The target was a thioesterase domain-containing protein from Actinomycetes.

Target sequence: MTQNIMDAARINLVSVSPTEASATMPVEGNTQPFGVLHGGATALLLETVGSYAAHAHAQLSGCVAVGTELSVSHLRSVRKGTVHAFAQAQHTGKSSAVYVITVRDDTERIIATGRLTCRILEAPAQS

Starting minibinder sequence: GKSEKEQFKENFDKFAEQSLNFYEKLRKYYKKKGDKEAAKAVDQAAKLFSSRVKAMREVLEENS

Structure prediction before any mutation:
């Protein structure tokens, strides 16, 4: 379901578990007109990596996860290379999960940080 | 014919539509069960997702 977003932004999912997930995304093709990584693409990366971890957590109990809130602080501009996102669980509960995500450039400087809040919901019956 | 960039935009639009339909199915499911808190959470999720779709459409347009 999320493959088309990942194809469009060229997000490469590196690892996923209920407590951690990581992904990469190129800067090229994701820039705003002045050549800096577009904040919207960065936010998408954060939400994607957090959502994969949340999904893995929800699946342990046969549930679904829906992301209800995302906050992002953009800390540095970046013009070239690859950005690296890492999500780590702050809370993995029965009805909610919270992930903190950091995004770093190729020199390991933090360029953005954020938090994804998810509700964990009973999965509907497959029709 | 379609260029590679046109195909990416079409794939993204299809994904966005399918995802919003999924949120709508979830919302109907929880409303039918009388779970108002779950239905509200799904509405919040759909709004967050719609924000991301709008932002990503801007990225795709600017990099086409």
């Amino acid at each position: 379901m999320t493959q088309n977003i990942m194809d469009a932004a060229r997000i490469n999912l590196v690892s996923v578990s209920p407590t951690e997930a990581s992904a990469t995304m190129p800067v090229e093709g994701n820039t705003q007109p002045f050549g800096v990584l577009h904040g919207g693409a960065t936010a998408l990366l954060l939400e994607t990596v957090g959502s994969y971890a949340a999904h893995a957590h929800a699946q342990l109990s046969g549930c679904v996860a829906v992301g209800t809130e995302l906050s992002v602080s953009h800390l540095r501009s970046v013009r070239k290379g690859t950005v690296h996102a890492f999500a780590q669980a702050q809370h993995t509960g029965k009805s909610s999960a919270v992930y903190v995500i950091t995004v770093r450039d190729d020199t390991e400087r933090i360029i953005a940080t954020g938090r994804l809040t998810c509700r964990i919901l009973e999965a509907p019956a497959q029709s | 014919g379609k260029s590679e960039k046109e195909q990416f935009k079409e794939n993204f639009d299809k994904f966005a539509e399918q995802s919003l339909n999924f949120y709508e199915k979830l919302r109907k499911y929880y409303k039918k069960k009388g779970d108002k808190e779950a239905a509200k959470a799904v509405d919040q999720a759909a709004k967050l997702f719609s924000s991301r779709v709008k932002a990503m459409r801007e990225v795709l347009e600017e990099n086409s």

All structures and binding effects described here were computed rather than measured, and may be mistaken.

The E37D mutation left predicted binding about the same. Both acidic side chains, on the binder's second helix, only grazed target R119, so shortening the residue had little to disturb. The starting sequence remained the working design.

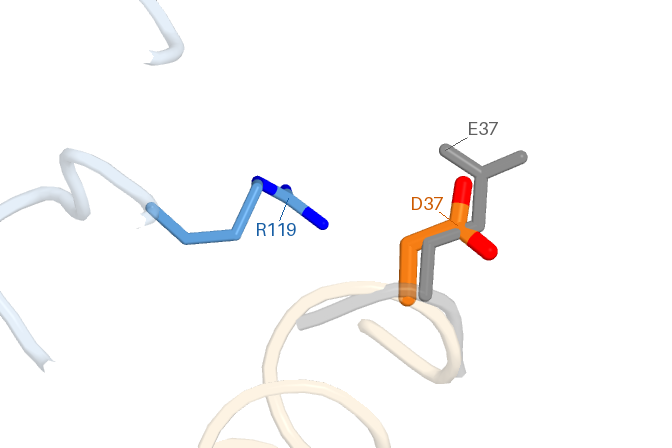
E37D beside target R119, with the old side chain in gray, the new one in orange and target residues in blue. The close-ups each come from a single predicted structure, whose polar contacts are dashed; only those that persist from model to model count as bonds in the text.

The double mutant Q44Y/L48W was predicted to impair binding severely and was discarded. In the second helix, Q44 had rested on target T68, and L48 on target E47 and the stretch from G67 to L70. The mutant could not be placed reliably on the target. Two large rings a helical turn apart may have crowded this surface, although neither could be blamed individually.

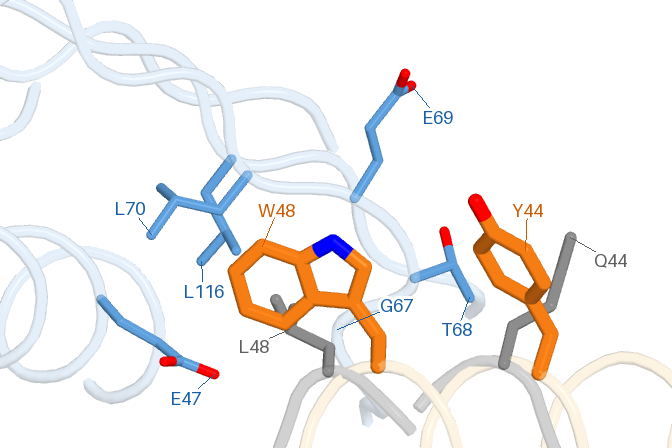
Q44Y and L48W with target E47, G67 to L70 and L116.

With Y29F and N63Y, computed binding went down, and the pair was rejected. F29, in the first helix, lay against target P124 just as the tyrosine had. N63, in the binder's terminal loop, had fitted against target G29 to T31 and hydrogen-bonded to T31, whereas Y63 merely brushed target P33. Losing that polar attachment was the likelier cause.

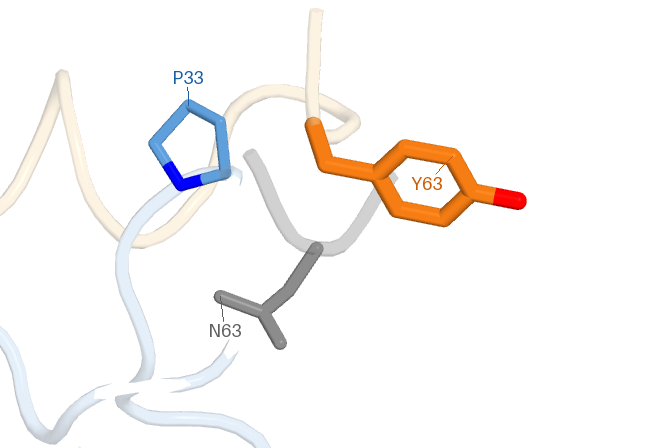
N63Y near target P33, with the old binder superimposed on the new pose.

F8R was predicted to improve binding. The phenylalanine, in the first helix, had made no lasting contact, but arginine hydrogen-bonded to the backbone of target A8 and G29 and lay against target R10. Its long side chain ends in hydrogen-bond donors suited to backbone carbonyls, a gain that apparently outweighed the nearby positive charge of R10. Binder R52 also formed a salt bridge with target E47. This mutant became the working design.

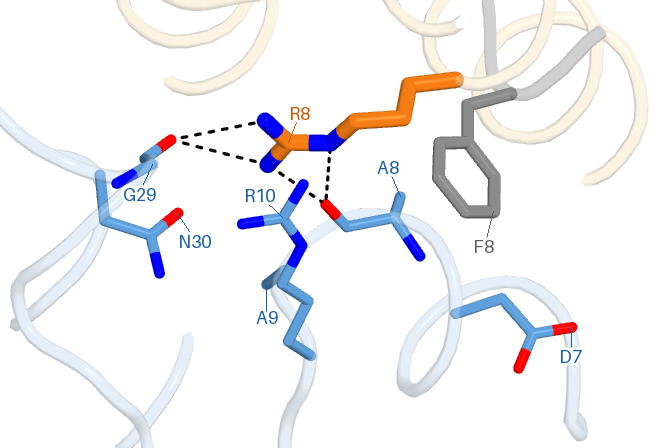
F8R among target D7 to R10, G29 and N30.

Predicted binding was essentially unchanged by F49W, which was not kept. F49, in the second helix, had only skimmed target E47, while the larger tryptophan reached target I5 and L44. The contacts did not explain why this added hydrophobic packing brought no benefit.

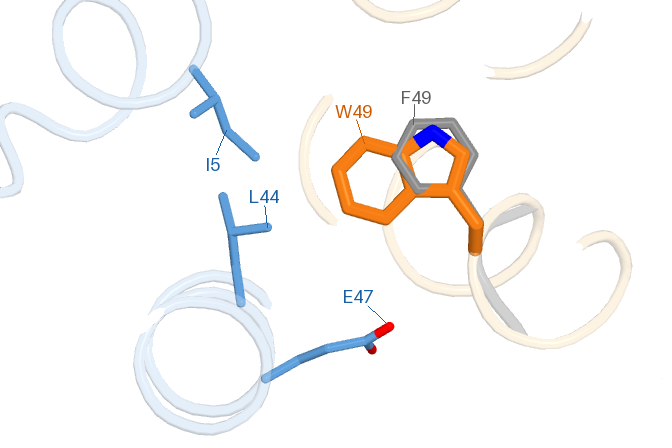
F49W with target I5, L44 and E47.

Combining Q44R with R52I had little effect on computed binding, and the working design stood. R44 still rested on target T68. In the second helix, isoleucine gave up the salt bridge from R52 to target E47 and the contacts with target A43 and L70, but stayed against target L44 and E47. The bridge therefore seemed dispensable, unless R44 was compensating.

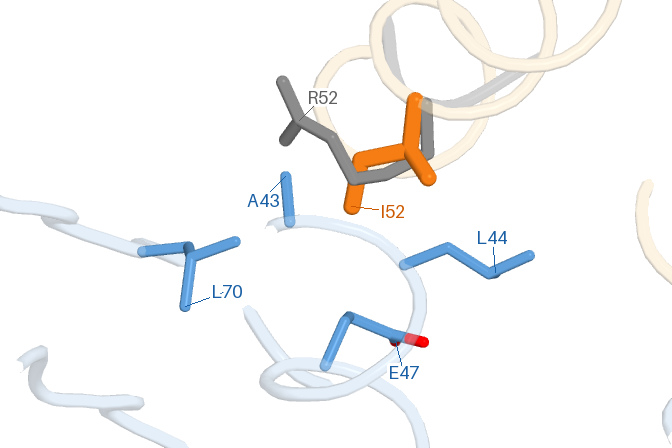
R52I with target A43, L44, E47 and L70.

The A45D/R52K mutant was expected to reduce affinity and was set aside. A45, in the second helix, had sat on target V66. Aspartate added hydrogen bonding to the backbone of target G67 but brought negative charge close to target E47. Meanwhile, K52 lost the arginine's salt bridge to E47 and its contact with target L70. Either mutation could have contributed.

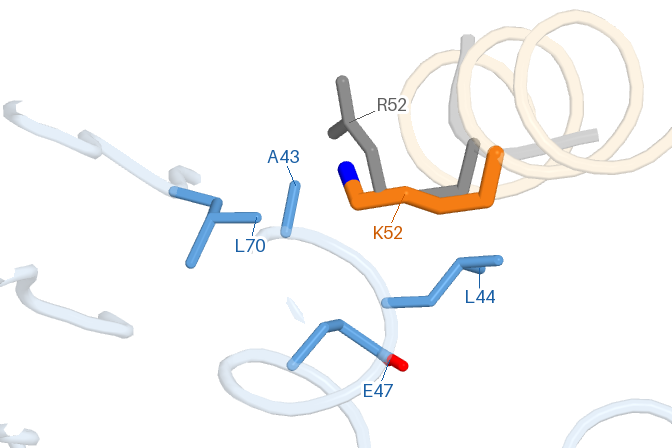
R52K with target A43, L44, E47 and L70.

E4L and F15L, both in the first helix, made no appreciable difference to predicted binding and were not retained. L4 lost the glutamate's salt bridge to target R10, while L15 preserved the phenylalanine's contacts with target N4 and I5. New packing by binder F49, M56 and L60 against target I5 and A8 may have offset the loss.

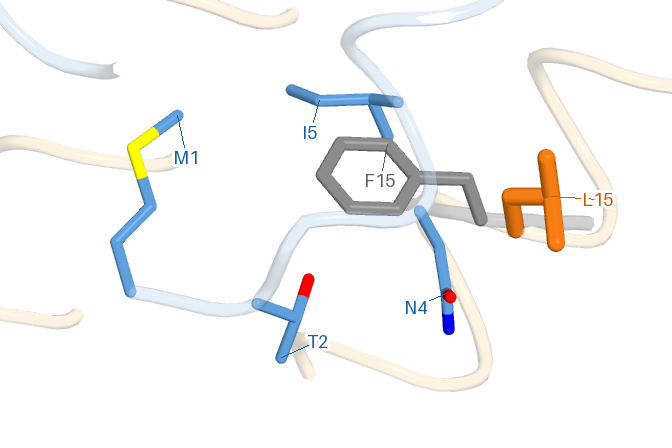
F15L with target M1, T2, N4 and I5.

Computed binding held steady with N63T, so the asparagine stayed. It had hydrogen-bonded to target N30 and T31, whereas threonine bonded to the backbone of target G29. Binder E62 gained a hydrogen bond to target H38, and binder R52 lost its salt bridge. Unlike tyrosine, a small polar residue seemed able to keep hold of this target loop.

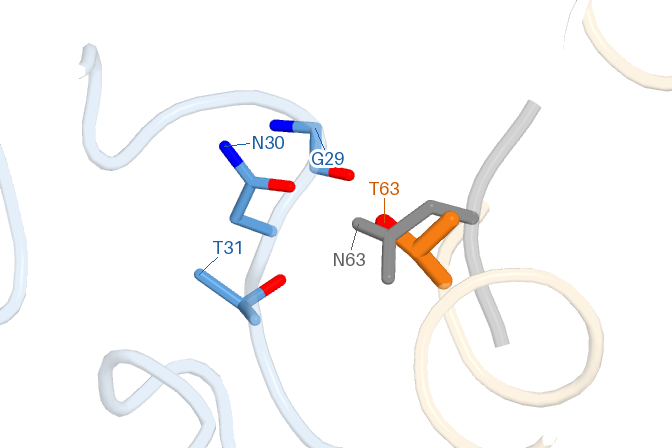
N63T beside target G29, N30 and T31.

Predicted binding was sharply reduced in the Q44F/L60H mutant, which was dropped. Locally, little changed: F44 still lay on target T68, and H60, in the second helix, grazed target A8 as leucine had. However, binder R8 lost its hydrogen bonds to target A8 and G29, and binder E4 its salt bridge to target R10. These indirect losses may have mattered, as may an aromatic ring at binder position 44, a feature shared with Q44Y/L48W.

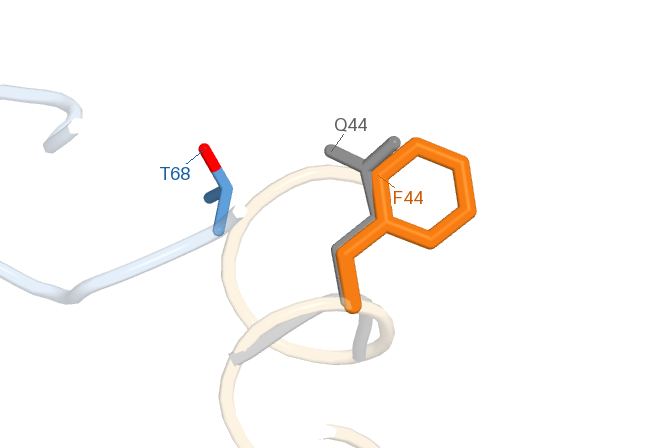
Q44F against target T68.

F12Y together with E58A left computed binding much as it was, and neither was adopted. In the first helix, tyrosine packed on target A8 as phenylalanine had. In the second, alanine removed only a glancing contact between E58 and target H38. Neither the added hydroxyl nor the deleted carboxylate appeared important.

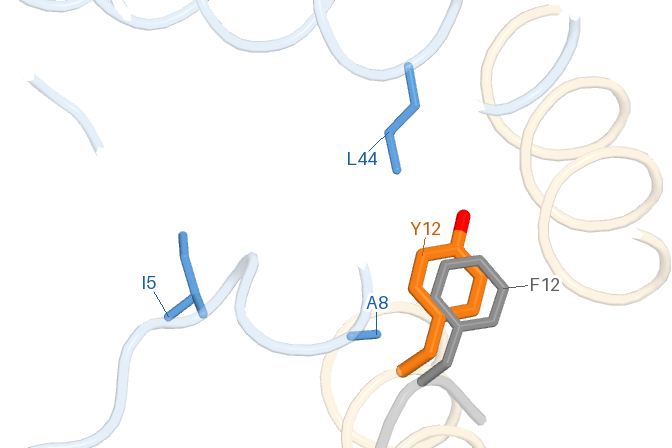
F12Y with target I5, A8 and L44.

The pair R52Q and L60E was predicted to impair binding and was rejected. Glutamine exchanged the arginine's broad packing and salt bridge for hydrogen bonding to the backbone of target A43. E60 remained marginal against target A8, yet binder R8 and E4 lost the same polar bonds as in the mutant containing L60H. That recurrence suggested that L60 supported the neighboring interface, though poorer packing at binder position 52 could also have been responsible.

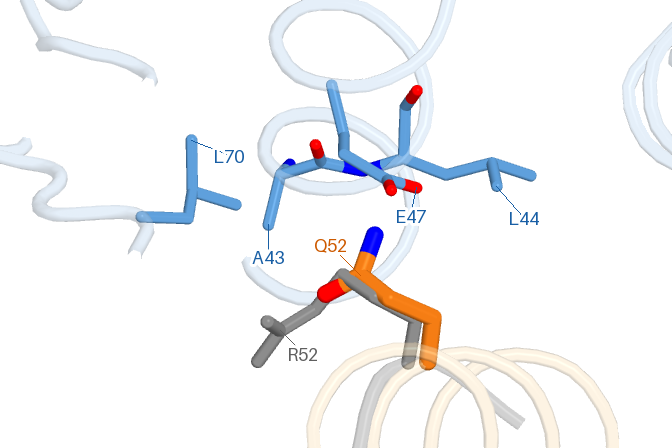
R52Q with target A43, L44, E47 and L70.

Y30L neither raised nor lowered predicted binding appreciably and was not carried forward. Y30, in the first helix, had packed on target L121 and hydrogen-bonded to the backbone of target E122, while leucine scarcely reached either. Fresh contacts from binder F22 and L26 to target V64, and from binder Y29 to target A123, may have compensated.

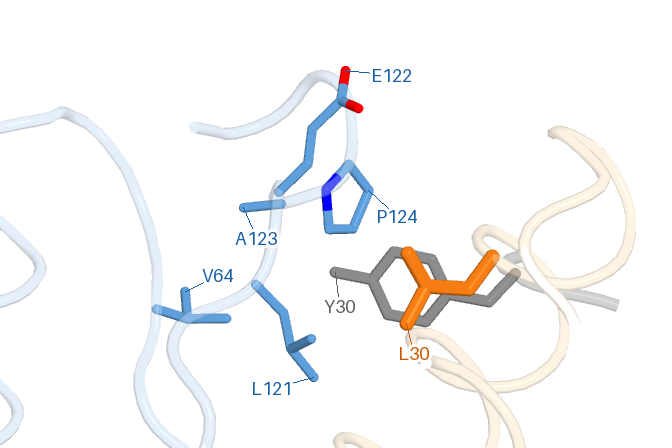
Y30L with target V64 and L121 to P124.

With L48K and R52I, computed binding went up. Lysine lay along target G67 to L70, much as leucine had, while adding a salt bridge to target E47 and hydrogen bonding to the backbone of G67. I52 surrendered the arginine's bridge but packed on target L44, E47 and L70. The two appeared to divide the work, with lysine pairing the charge and isoleucine covering the hydrophobic surface. R52I had brought no gain alongside Q44R, which pointed to L48K or the combination, but lysine was never tested alone. Both mutations entered the working design.

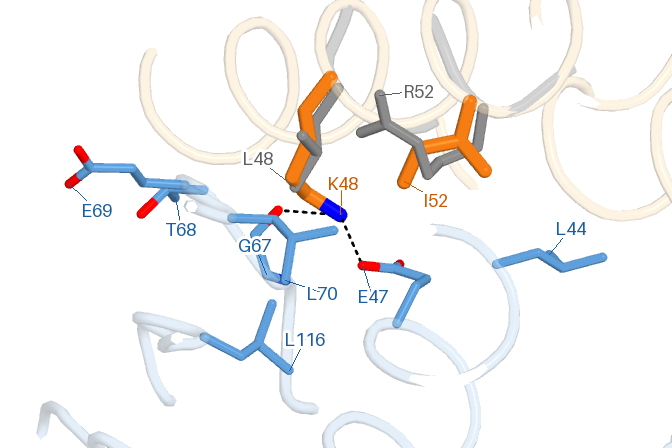
L48K and R52I with target L44, E47, G67 to L70 and L116.

V59H was expected to reduce affinity and was not kept. Valine, late in the second helix, had nestled against target N30, H38, G40 and A41. Histidine touched target T31 but lost G40 and A41, and binder N63 lost its packing on target G29 and N30 as well as hydrogen bonding to T31. The larger, more polar ring probably fitted poorly and unsettled its neighbor.

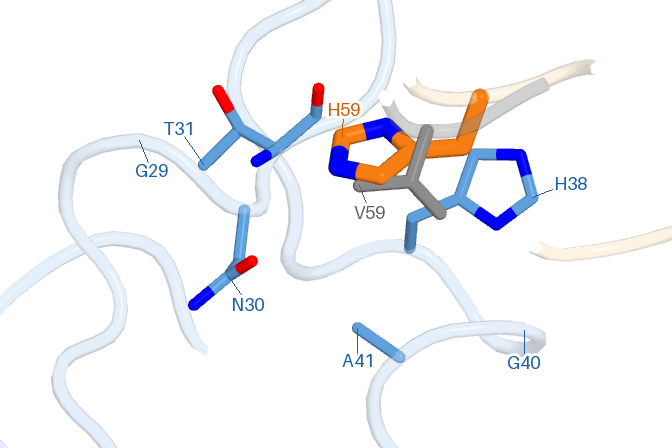
V59H with target G29 to T31, H38, G40 and A41.

Computed binding fell with A45D alone, so alanine was retained. As before, aspartate kept the contact with target V66 and hydrogen-bonded to the backbone of target G67, but sat near target E47. Binder Y23 also lost contact with V66. In both mutants carrying D45, charge repulsion plausibly cost more than the hydrogen bonding returned.

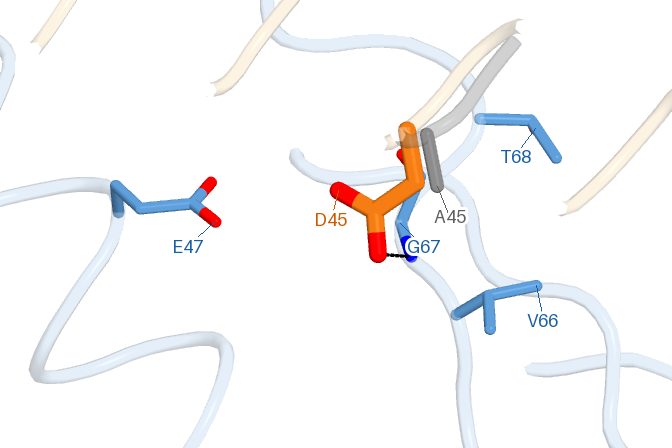
A45D with target E47 and V66 to T68.

The F15G/M56F mutant was predicted to improve binding and became the working design. Glycine all but abandoned the packing of F15 on target M1, N4 and I5, but binder F12 and F49 moved onto I5, and F49 onto M1. In the second helix, F56 kept the methionine's contacts with target A9, A41 and L44 and added target A8. The rigid ring may have filled this hydrophobic patch better, and removing F15 may have made room for its neighbors, but their contributions were not separated.

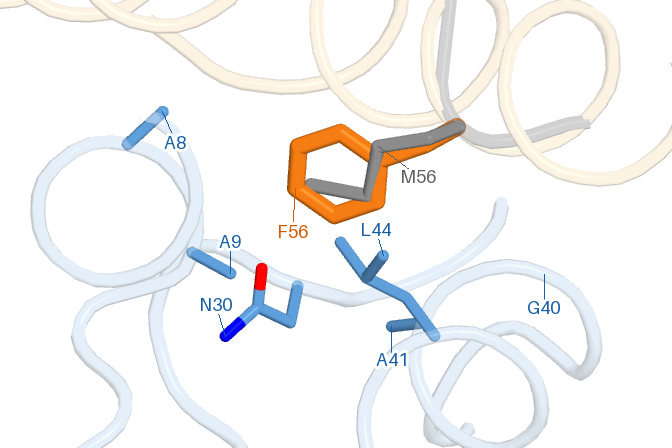
M56F with target A8, A9, N30, G40, A41 and L44.

The best design overall carried F8R, F15G, L48K, R52I and M56F. Its interface was modelled with confidence, and its predicted binding was far better than that of the starting design.

Final sequence: GKSEKEQRKENFDKGAEQSLNFYEKLRKYYKKKGDKEAAKAVDQAAKKFSSIVKAFREVLEENS

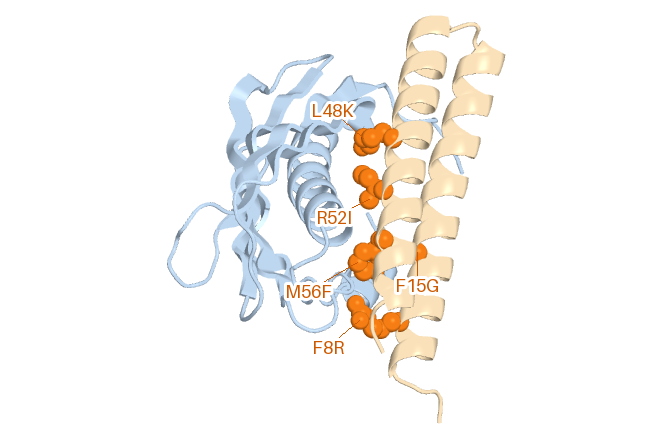
The final complex, with the target in pale blue, the binder in pale orange and side chains that differ from the start as orange spheres.

For this target, the predictions favored hydrophobic packing flanked by well-placed polar groups. Binder F12, F49, I52 and F56 together covered the nonpolar surface formed by target I5, A8, A9, A41, L44 and L70. Beside it, lysine at binder position 48 paired with target E47, and arginine at position 8 bonded to the backbone of target A8 and G29. Close-fitting sites suited compact binder residues: alanine at 45, valine at 59, and asparagine or threonine at 63. Binder L26, Y29, Y30 and K33 held target L121 to P124, although position 30 tolerated leucine.

The predictions argued against an acidic residue at binder position 45 and against histidine at 59. Less certainly, because these mutations came only in pairs, they disfavored aromatic rings at binder positions 44, 48 and 63, glutamine at 52, and polar replacements for L60. Added contacts alone did not ensure better predicted binding, and the favored mutants matched the local chemistry while leaving the neighboring polar bonds largely intact.